User: The target is the anti-sigma factor antagonist from an unclassified Marinomonas.

Target sequence: MIMQTQYDEKKHALVIQIEGRFDFSCHKAFKDAYSSVESNCKFELDMTKVTYVDSSALGMLLLLRDYAGGDQGEIVLSHCNDAVEKILRIANFDRLFSLH

Starting nanobody, numbered sequentially along the chain: QVQLVESGGGLVQAGDSLRLSCAASGRTRAVLVFAWFRQAPGKEREFVAAILGYGGTTYYADSVRGRFTISKDNAKNTVNLRMNSLKSEDTAIYYCAASNTYNVLVVRRPEQYDYWGQGTQVTVSS

The predicted pose of the binder on its target:
Amino acid sequence: MIMQTQYDEKKHALVIQIEGRFDFSCHKAFKDAYSSVESNCKFELDMTKVTYVDSSALGMLLLLRDYAGGDQGEIVLSHCNDAVEKILRIANFDRLFSLH
Amino acid sequence: QVQLVESGGGLVQAGDSLRLSCAASGRTRAVLVFAWFRQAPGKEREFVAAILGYGGTTYYADSVRGRFTISKDNAKNTVNLRMNSLKSEDTAIYYCAASNTYNVLVVRRPEQYDYWGQGTQVTVSS
């Protein structure tokens, strides 16, 4: 699993690129990534290279949402493959996150 | 677009303490990680410590863990390295570094860092 993070000044967004399996093994790296900035920006998870998500990944996304301010936060999950997107939509995460 | 200026180096005796400072200016809002590296004569540049911009998570080389403390003052845009119990092996030029990207797997590698200071000399006599 690889996780690379950068701040995009044009978008006013922290972009986190995740590669491989997004599961419990990512929890420390993911928390360190999104807490590298104040929570007053947008968050974009680039899911282009994510092959798998599980229930612990869903929990980690909810923790990010809490960090970002709950309903006030702007979080985008971009470029999910069909299998990952299906899991997210079955869990109703399209109501909590922007799926693009 | 980020400028880094180190200060606080000098000549000290083994067992002494020093505090290095790194003043950051320019587009510092996009900087996600700051680090200190050091280079002794005839050796490769060596990771010392790193700190994430806002959350404050820190990383240390094993050779300095417990003796050195990295910290960041977000209001002043300064990164500090407090060096206690200095040894002659700590003699080096110390460089401040910064990056607009963060990846935990490579945070200890100099290639990860986009911006570098000019360095400040620390000399520890026995």

The structures and binding effects here are computed estimates that only experiments could confirm.

In the binder, R29 of CDR1 hydrogen-bonds to target Y7 and H12, while Y54 of CDR2 lies against target S36, V37 and E38, making a backbone hydrogen bond with S36. Evaluate R29L+Y54L: is it predicted to be a better binder, a worse binder, or equivalent?

Expert: A far worse binder, by prediction. The mutant cannot be placed reliably on the target, so its contacts are unknown. Leucine cannot make arginine's side-chain hydrogen bonds and lacks tyrosine's flat ring, and either loss could matter. The starting design remains the baseline.

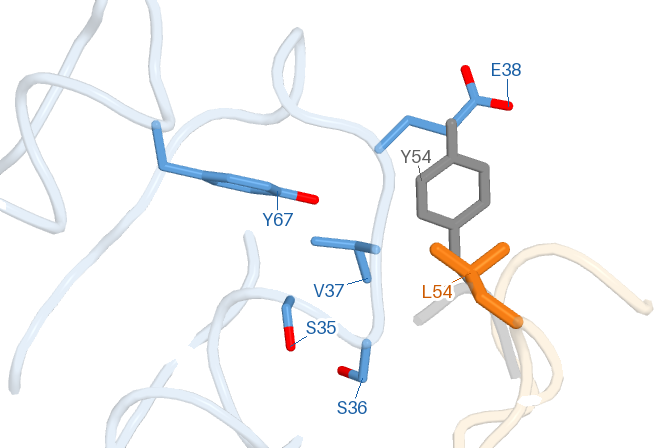
Y54L near target S35, S36, V37 and E38, with the old side chain gray, the new one orange and the target's residues blue. Here and below, any dashes link polar atoms that lie close in one sampled model; the text goes by what most predictions agree on, which may be fewer bonds.

User: In CDR3, Y102 pairs its backbone with target T5 and rests against T5 and A33, while binder N103 contacts target Q4. How does predicted binding shift, if at all, with Y102F+N103S?

Expert: It is predicted to shift downward, and no dependable bound arrangement emerges. The missing tyrosine hydroxyl or the shorter reach of serine could be responsible, but this mutant cannot separate them.

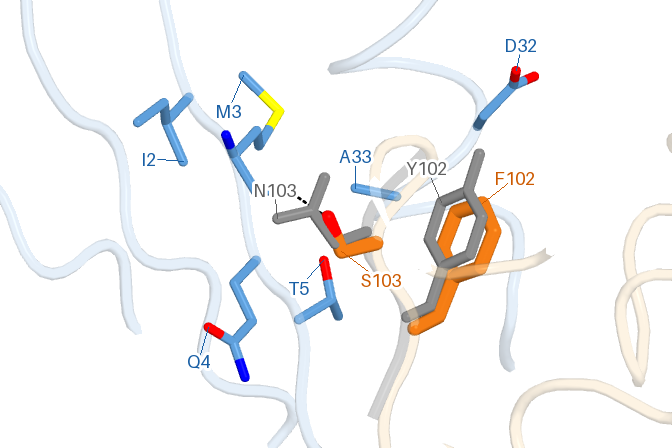
Y102F+N103S with target Q4, T5, D32 and A33.

User: A30 in CDR1 touches target E9, and binder Y54 lies along the target's S36 to E38 loop. Rate A30G+Y54G: helps, hurts, or neutral?

Expert: It helps predicted binding and becomes the baseline. G30 only grazes target Y7, and G54 keeps the backbone bond to target S36. Binder L32 gains contact with target S36 and V37, and binder N100 pairs backbones with target Y7. Hydrogen bonds from binder R29 to target Y7 and binder G55 to target S35 disappear. Glycine's flexibility may let the loops settle differently, though neither replacement can be credited alone.

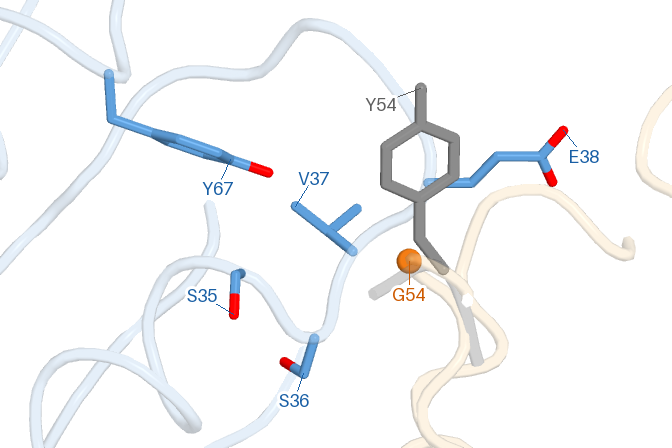
Y54G beside target S35, S36, V37 and E38.

User: G53 in CDR2 just brushes target S36 and E38. Claim: the G53W mutant and the baseline bind about equally. True or false?

Expert: False; the mutant is predicted to bind better, and G53W is carried forward. The tryptophan touches the same residues only lightly, but binder G55 regains its backbone bond with target S35. The benefit may therefore come from shaping CDR2 more than from burying the ring.

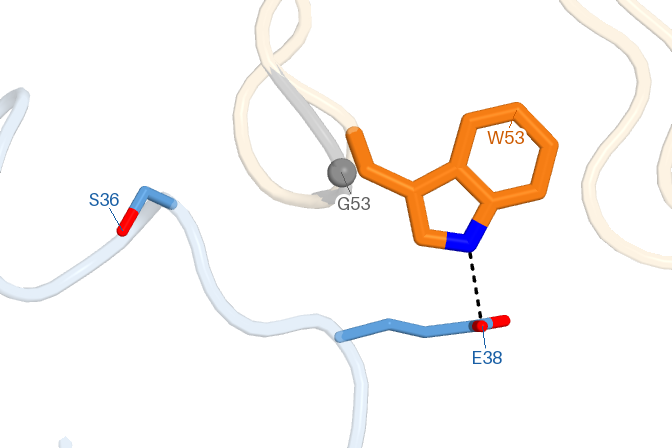
G53W beside target S36 and E38.

User: V104 in CDR3 has no lasting contact with the target. Evaluate V104P: better binder, worse binder, or equivalent?

Expert: About equivalent in the predictions, so the baseline keeps valine. Proline makes only glancing contact with target M3, which suggests that this peripheral position accepts a more rigid backbone without profiting from it.

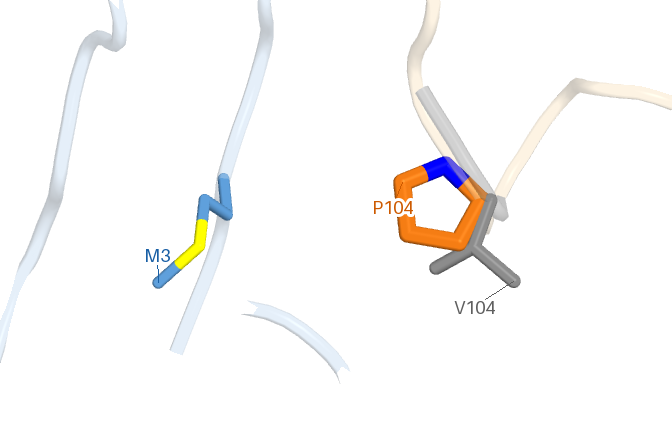
V104P near target M3.

User: Binder R29 now only skims target Y7, and L105 in CDR3 has no regular partner on the target. Can you tell me how binding shifts, if at all, with R29K+L105I?

Expert: Computed binding shifts downward. K29 still skims target Y7, and I105 lightly touches target M1 and I2. Both replacements are conservative, and these faint contacts do not explain the loss.

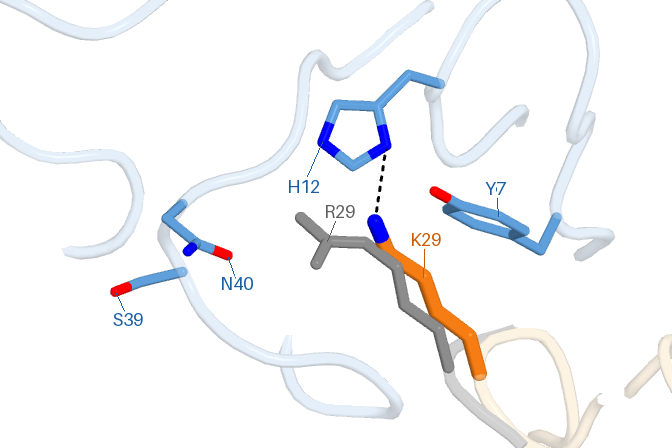
R29K with target Y7, H12, S39 and N40.

User: In CDR3, N100 and Y102 form backbone hydrogen bonds with target Y7 and T5 respectively, and Y102 also sits against target T5, D32 and A33. Rate N100T+Y102K: helps, hurts, or neutral?

Expert: It hurts predicted binding badly, leaving no trustworthy placement. Threonine's branching might disturb the pairing with the target strand, or a flexible, charged lysine might be a poor substitute for the aromatic ring.

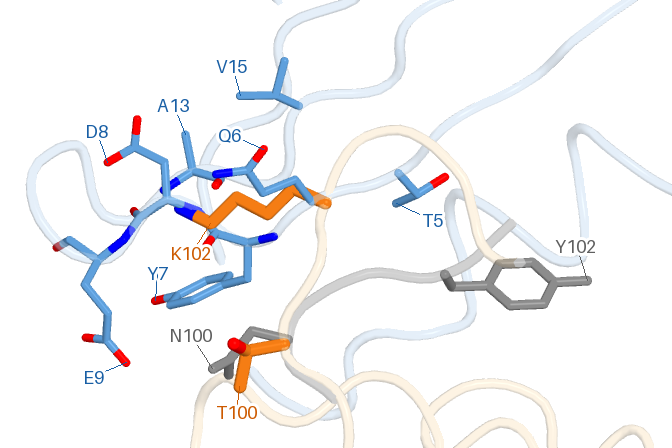
N100T+Y102K laid onto the earlier design's pose, with target T5, Q6, Y7 and D8.

User: L32 in CDR1 nestles among target T5, Q6, L14, S36 and V37. Claim: the L32V mutant and the baseline bind about equally. True or false?

Expert: False; the mutant is expected to bind far worse, and its position on the target is uncertain. Valine is hydrophobic too, but it is shorter and branches next to the backbone, so it probably cannot fill the space by target L14 and V37.

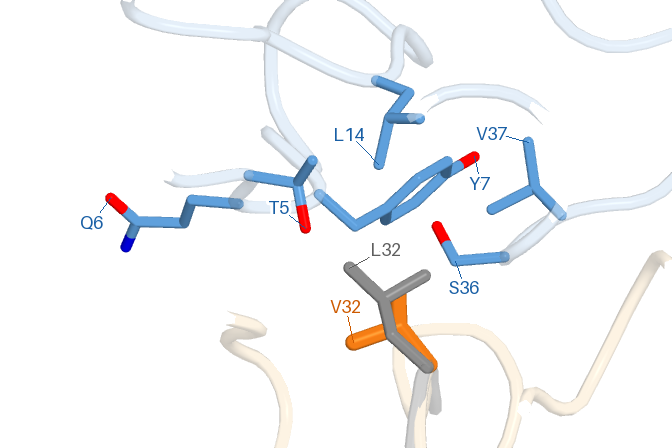
L32V among target T5, Q6, L14, S36 and V37.

User: Take the same binder leucine, between the target's strands and its S36 and V37. Evaluate L32M: better binder, worse binder, or equivalent?

Expert: A far worse binder as modelled, again without a reliable complex. Since both shorter valine and longer, more flexible methionine fare poorly, the site appears to need leucine's shape as well as its hydrophobicity.

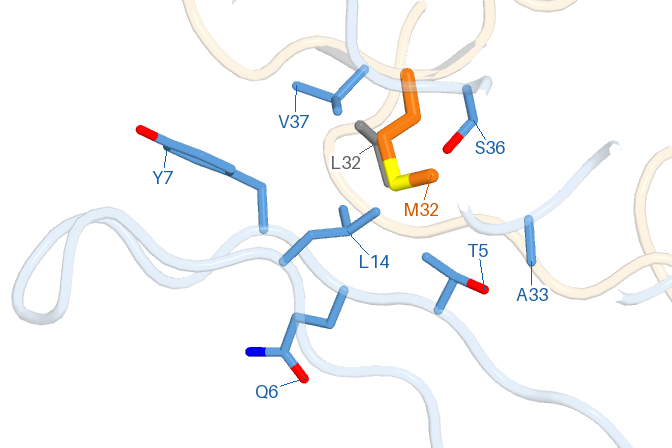
L32M laid onto the earlier design's pose, with target T5, L14, A33, S36 and V37.

User: G54 in CDR2 holds target S36 through a backbone hydrogen bond. How does binding shift, if at all, with G54D?

Expert: It shifts sharply downward in the prediction, with no clear binding geometry. Aspartate may restrict a backbone conformation that glycine adopts easily, and its negative charge could also be unwelcome near target E38.

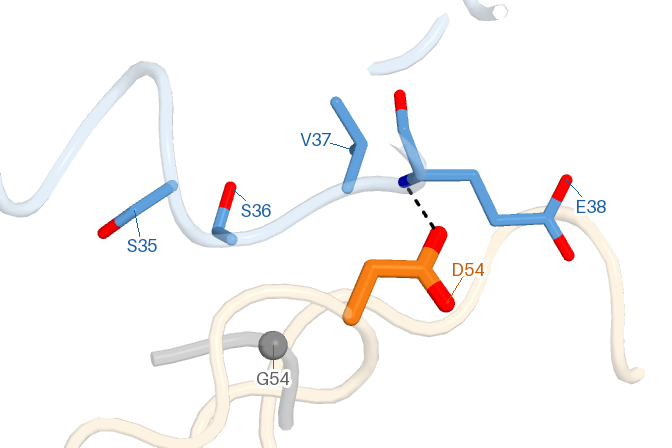
G54D beside target S35, S36, V37 and E38.

User: Q112 in CDR3 makes no consistent contact with the target. Rate Q112A: helps, hurts, or neutral?

Expert: It helps, according to the prediction, and Q112A joins the baseline. Alanine has no consistent target contact either, so the contacts offer no explanation. An indirect effect on the shape of CDR3 is possible.

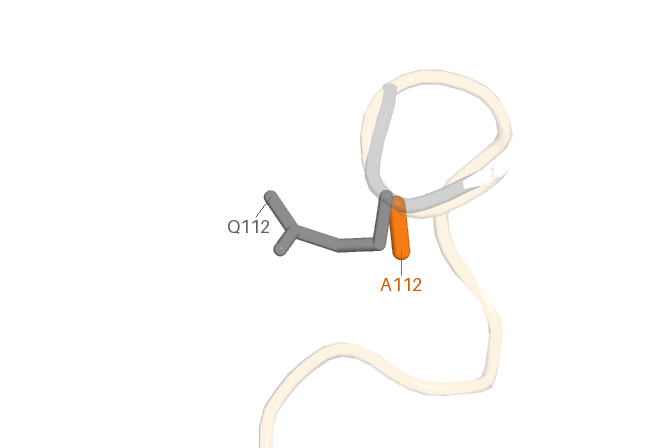
Q112A, with no target residue close enough to be drawn.

User: Return to binder G54 and its backbone bond with target S36. Claim: the G54Q mutant and the baseline bind about equally. True or false?

Expert: False; predicted binding is far worse. Q54 leans on target S36 and V37 but loses the backbone bond, and binder L32 loses target V37. New packing of binder T101 and N103 against target Q4 does not compensate. Glutamine is neutral, so charge alone cannot explain the results at this position, and glycine's small size or backbone freedom is the likelier advantage.

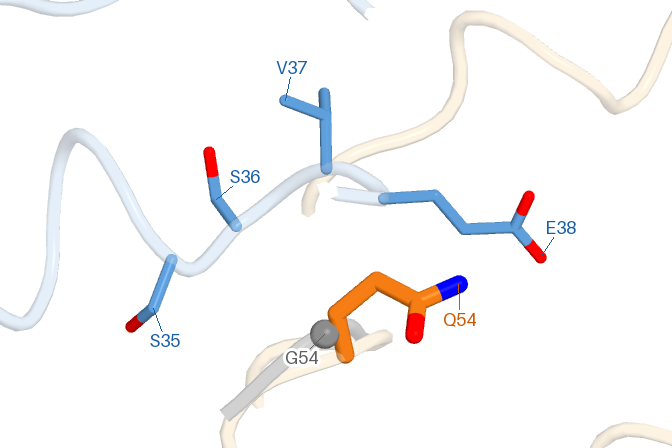
G54Q beside target S35, S36, V37 and E38.

User: R27 in CDR1 forms a salt bridge with target E9, and T101 in CDR3 rests on target Q6. Evaluate R27H+T101A: better binder, worse binder, or equivalent?

Expert: Roughly equivalent as computed, so the baseline stands. H27 has no stable target contact, and A101 only grazes target Q4, T5 and Q6. The salt bridge seems dispensable, perhaps because water competes for it, although the two replacements could be offsetting each other.

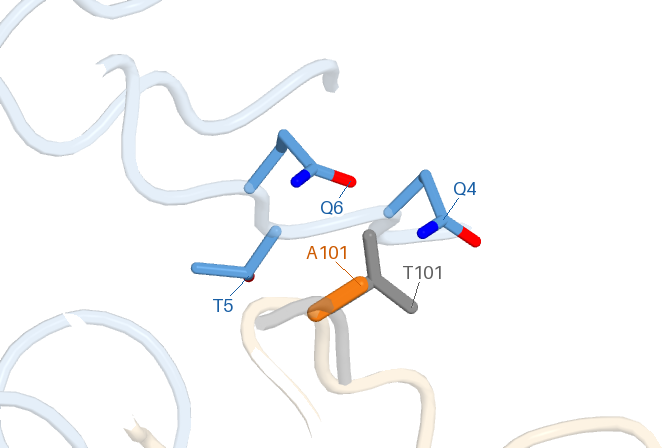
T101A beside target Q4, T5 and Q6.

User: N103 in CDR3 now hydrogen-bonds to target Q4. Can you tell me how binding shifts, if at all, with N103D?

Expert: Modelled binding shifts downward. D103 still touches target Q4 but without the hydrogen bond, and binder T101 moves from target Q6 to Q4. Asparagine's amide can donate a hydrogen bond whereas aspartate's carboxylate only accepts, which plausibly explains the loss.

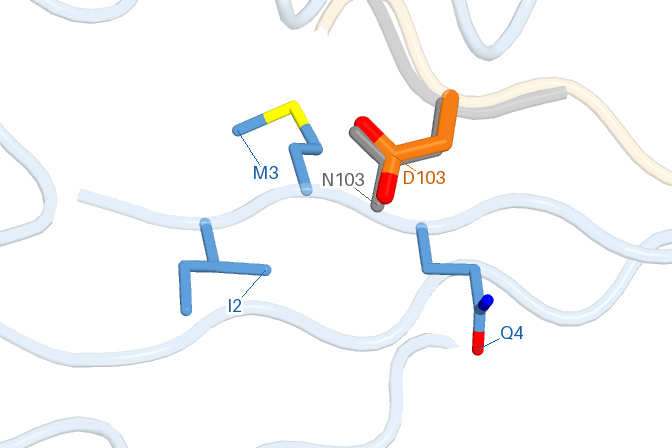
N103D near target I2, M3 and Q4.

User: Binder R27 pairs with the charge of target E9, and L52 in CDR2 lies against target D32. Rate R27K+L52Y: helps, hurts, or neutral?

Expert: It is predicted to hurt greatly, and the mutant finds no convincing position on the target. Lysine preserves the positive charge, so crowding of the target helix by the larger tyrosine is a reasonable suspicion, but neither replacement is tested alone.

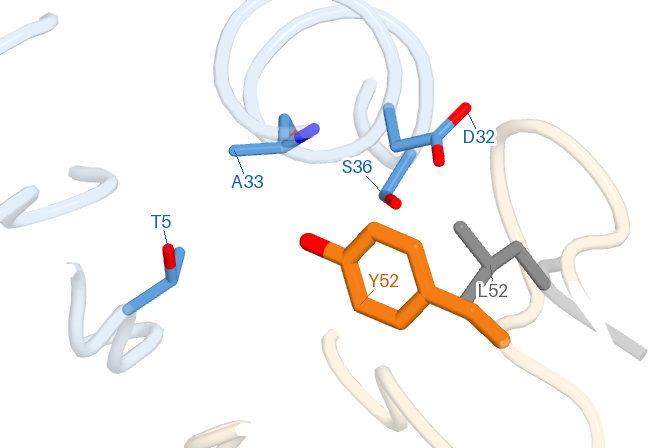
L52Y with target T5, D32, A33 and S36.

User: V31 in CDR1 lightly touches target S36, and binder T101 contacts target Q6. Claim: the V31T+T101I mutant and the baseline bind about equally. True or false?

Expert: False; the mutant is predicted to bind better and becomes the baseline. T31 has no persistent target contact, while I101 spans target Q4 and Q6. Binder R29 gains contact with target V37, and framework N74 hydrogen-bonds to target E38. Binder L32 loses target Q6, and binder N100 loses its backbone bond with target Y7. Isoleucine's larger nonpolar surface may cover the strand better, though V31T could contribute by repositioning CDR1.

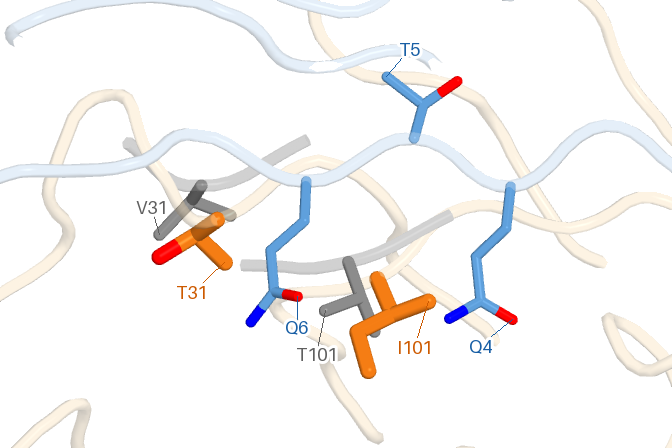
V31T+T101I with target Q4, T5 and Q6.

User: Binder Y102 pairs backbones with target T5 and contacts T5, D32 and A33, while binder V104 has no steady partner. Evaluate Y102N+V104L: better binder, worse binder, or equivalent?

Expert: A far worse binder, by prediction. N102 keeps the backbone pairing and adds hydrogen bonds to target S36 and the backbone of target D32, while L104 reaches target A29 and D32. Binder Y59 also bonds to target D32, and binder L32 regains target Q6. However, binder R29 and L32 both lose target V37, and binder W53 loses the hydrogen bond it makes to target E38 in the baseline. The new contacts apparently cannot make up for losing the ring and loosening the hold on the target loop.

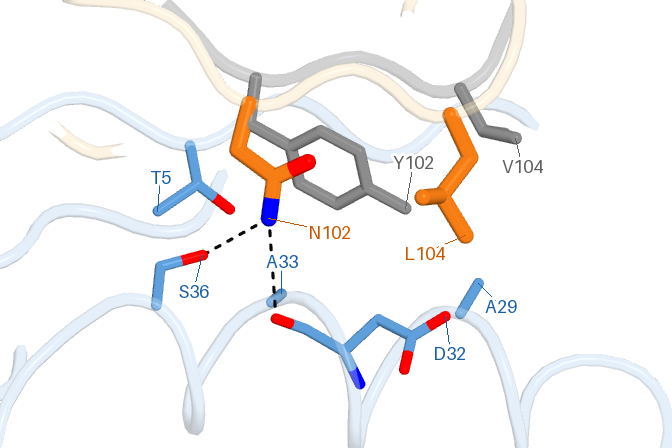
Y102N+V104L with target T5, A29, D32, A33 and S36.

User: Which design is best overall?

Expert: The one carrying A30G+V31T+G53W+Y54G+T101I+Q112A. It is predicted to bind far better than the start, with a confidently modelled interface.

Its sequence: QVQLVESGGGLVQAGDSLRLSCAASGRTRGTLVFAWFRQAPGKEREFVAAILWGGGTTYYADSVRGRFTISKDNAKNTVNLRMNSLKSEDTAIYYCAASNIYNVLVVRRPEAYDYWGQGTQVTVSS

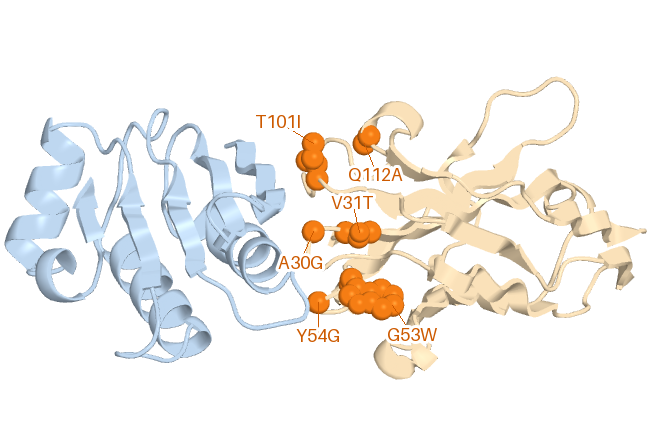
The whole final complex, with the target pale blue, the binder pale orange and the side chains that differ from the start as orange spheres.

User: What does this target want from a binder?

Expert: The predictions favor a binder that holds both the target's Q4 to Y7 strand and its D32 to E38 helix and loop. Between them, binder position 32 favors leucine, fitted against target T5, L14 and V37.

Along the strand, the favored CDR3 has nonpolar I101 over target Q4 and Q6, aromatic Y102 paired with target T5, and the neutral amide of N103 bonded to target Q4. Binder R29 adds contacts with target Y7, V37 and N40.

On the helix and loop, binder L52 and T57 meet target D32, and the backbones of binder G54 and G55 bond to target S36 and S35. Target E38 engages binder W53, N74 and R27. Alanine is favored at binder position 112, for unclear reasons.

The predictions argue against valine or methionine at binder position 32, aspartate or glutamine at 54, and aspartate at 103. Replacing binder R29, L52 or Y102 also looks risky, though that evidence comes only from paired replacements.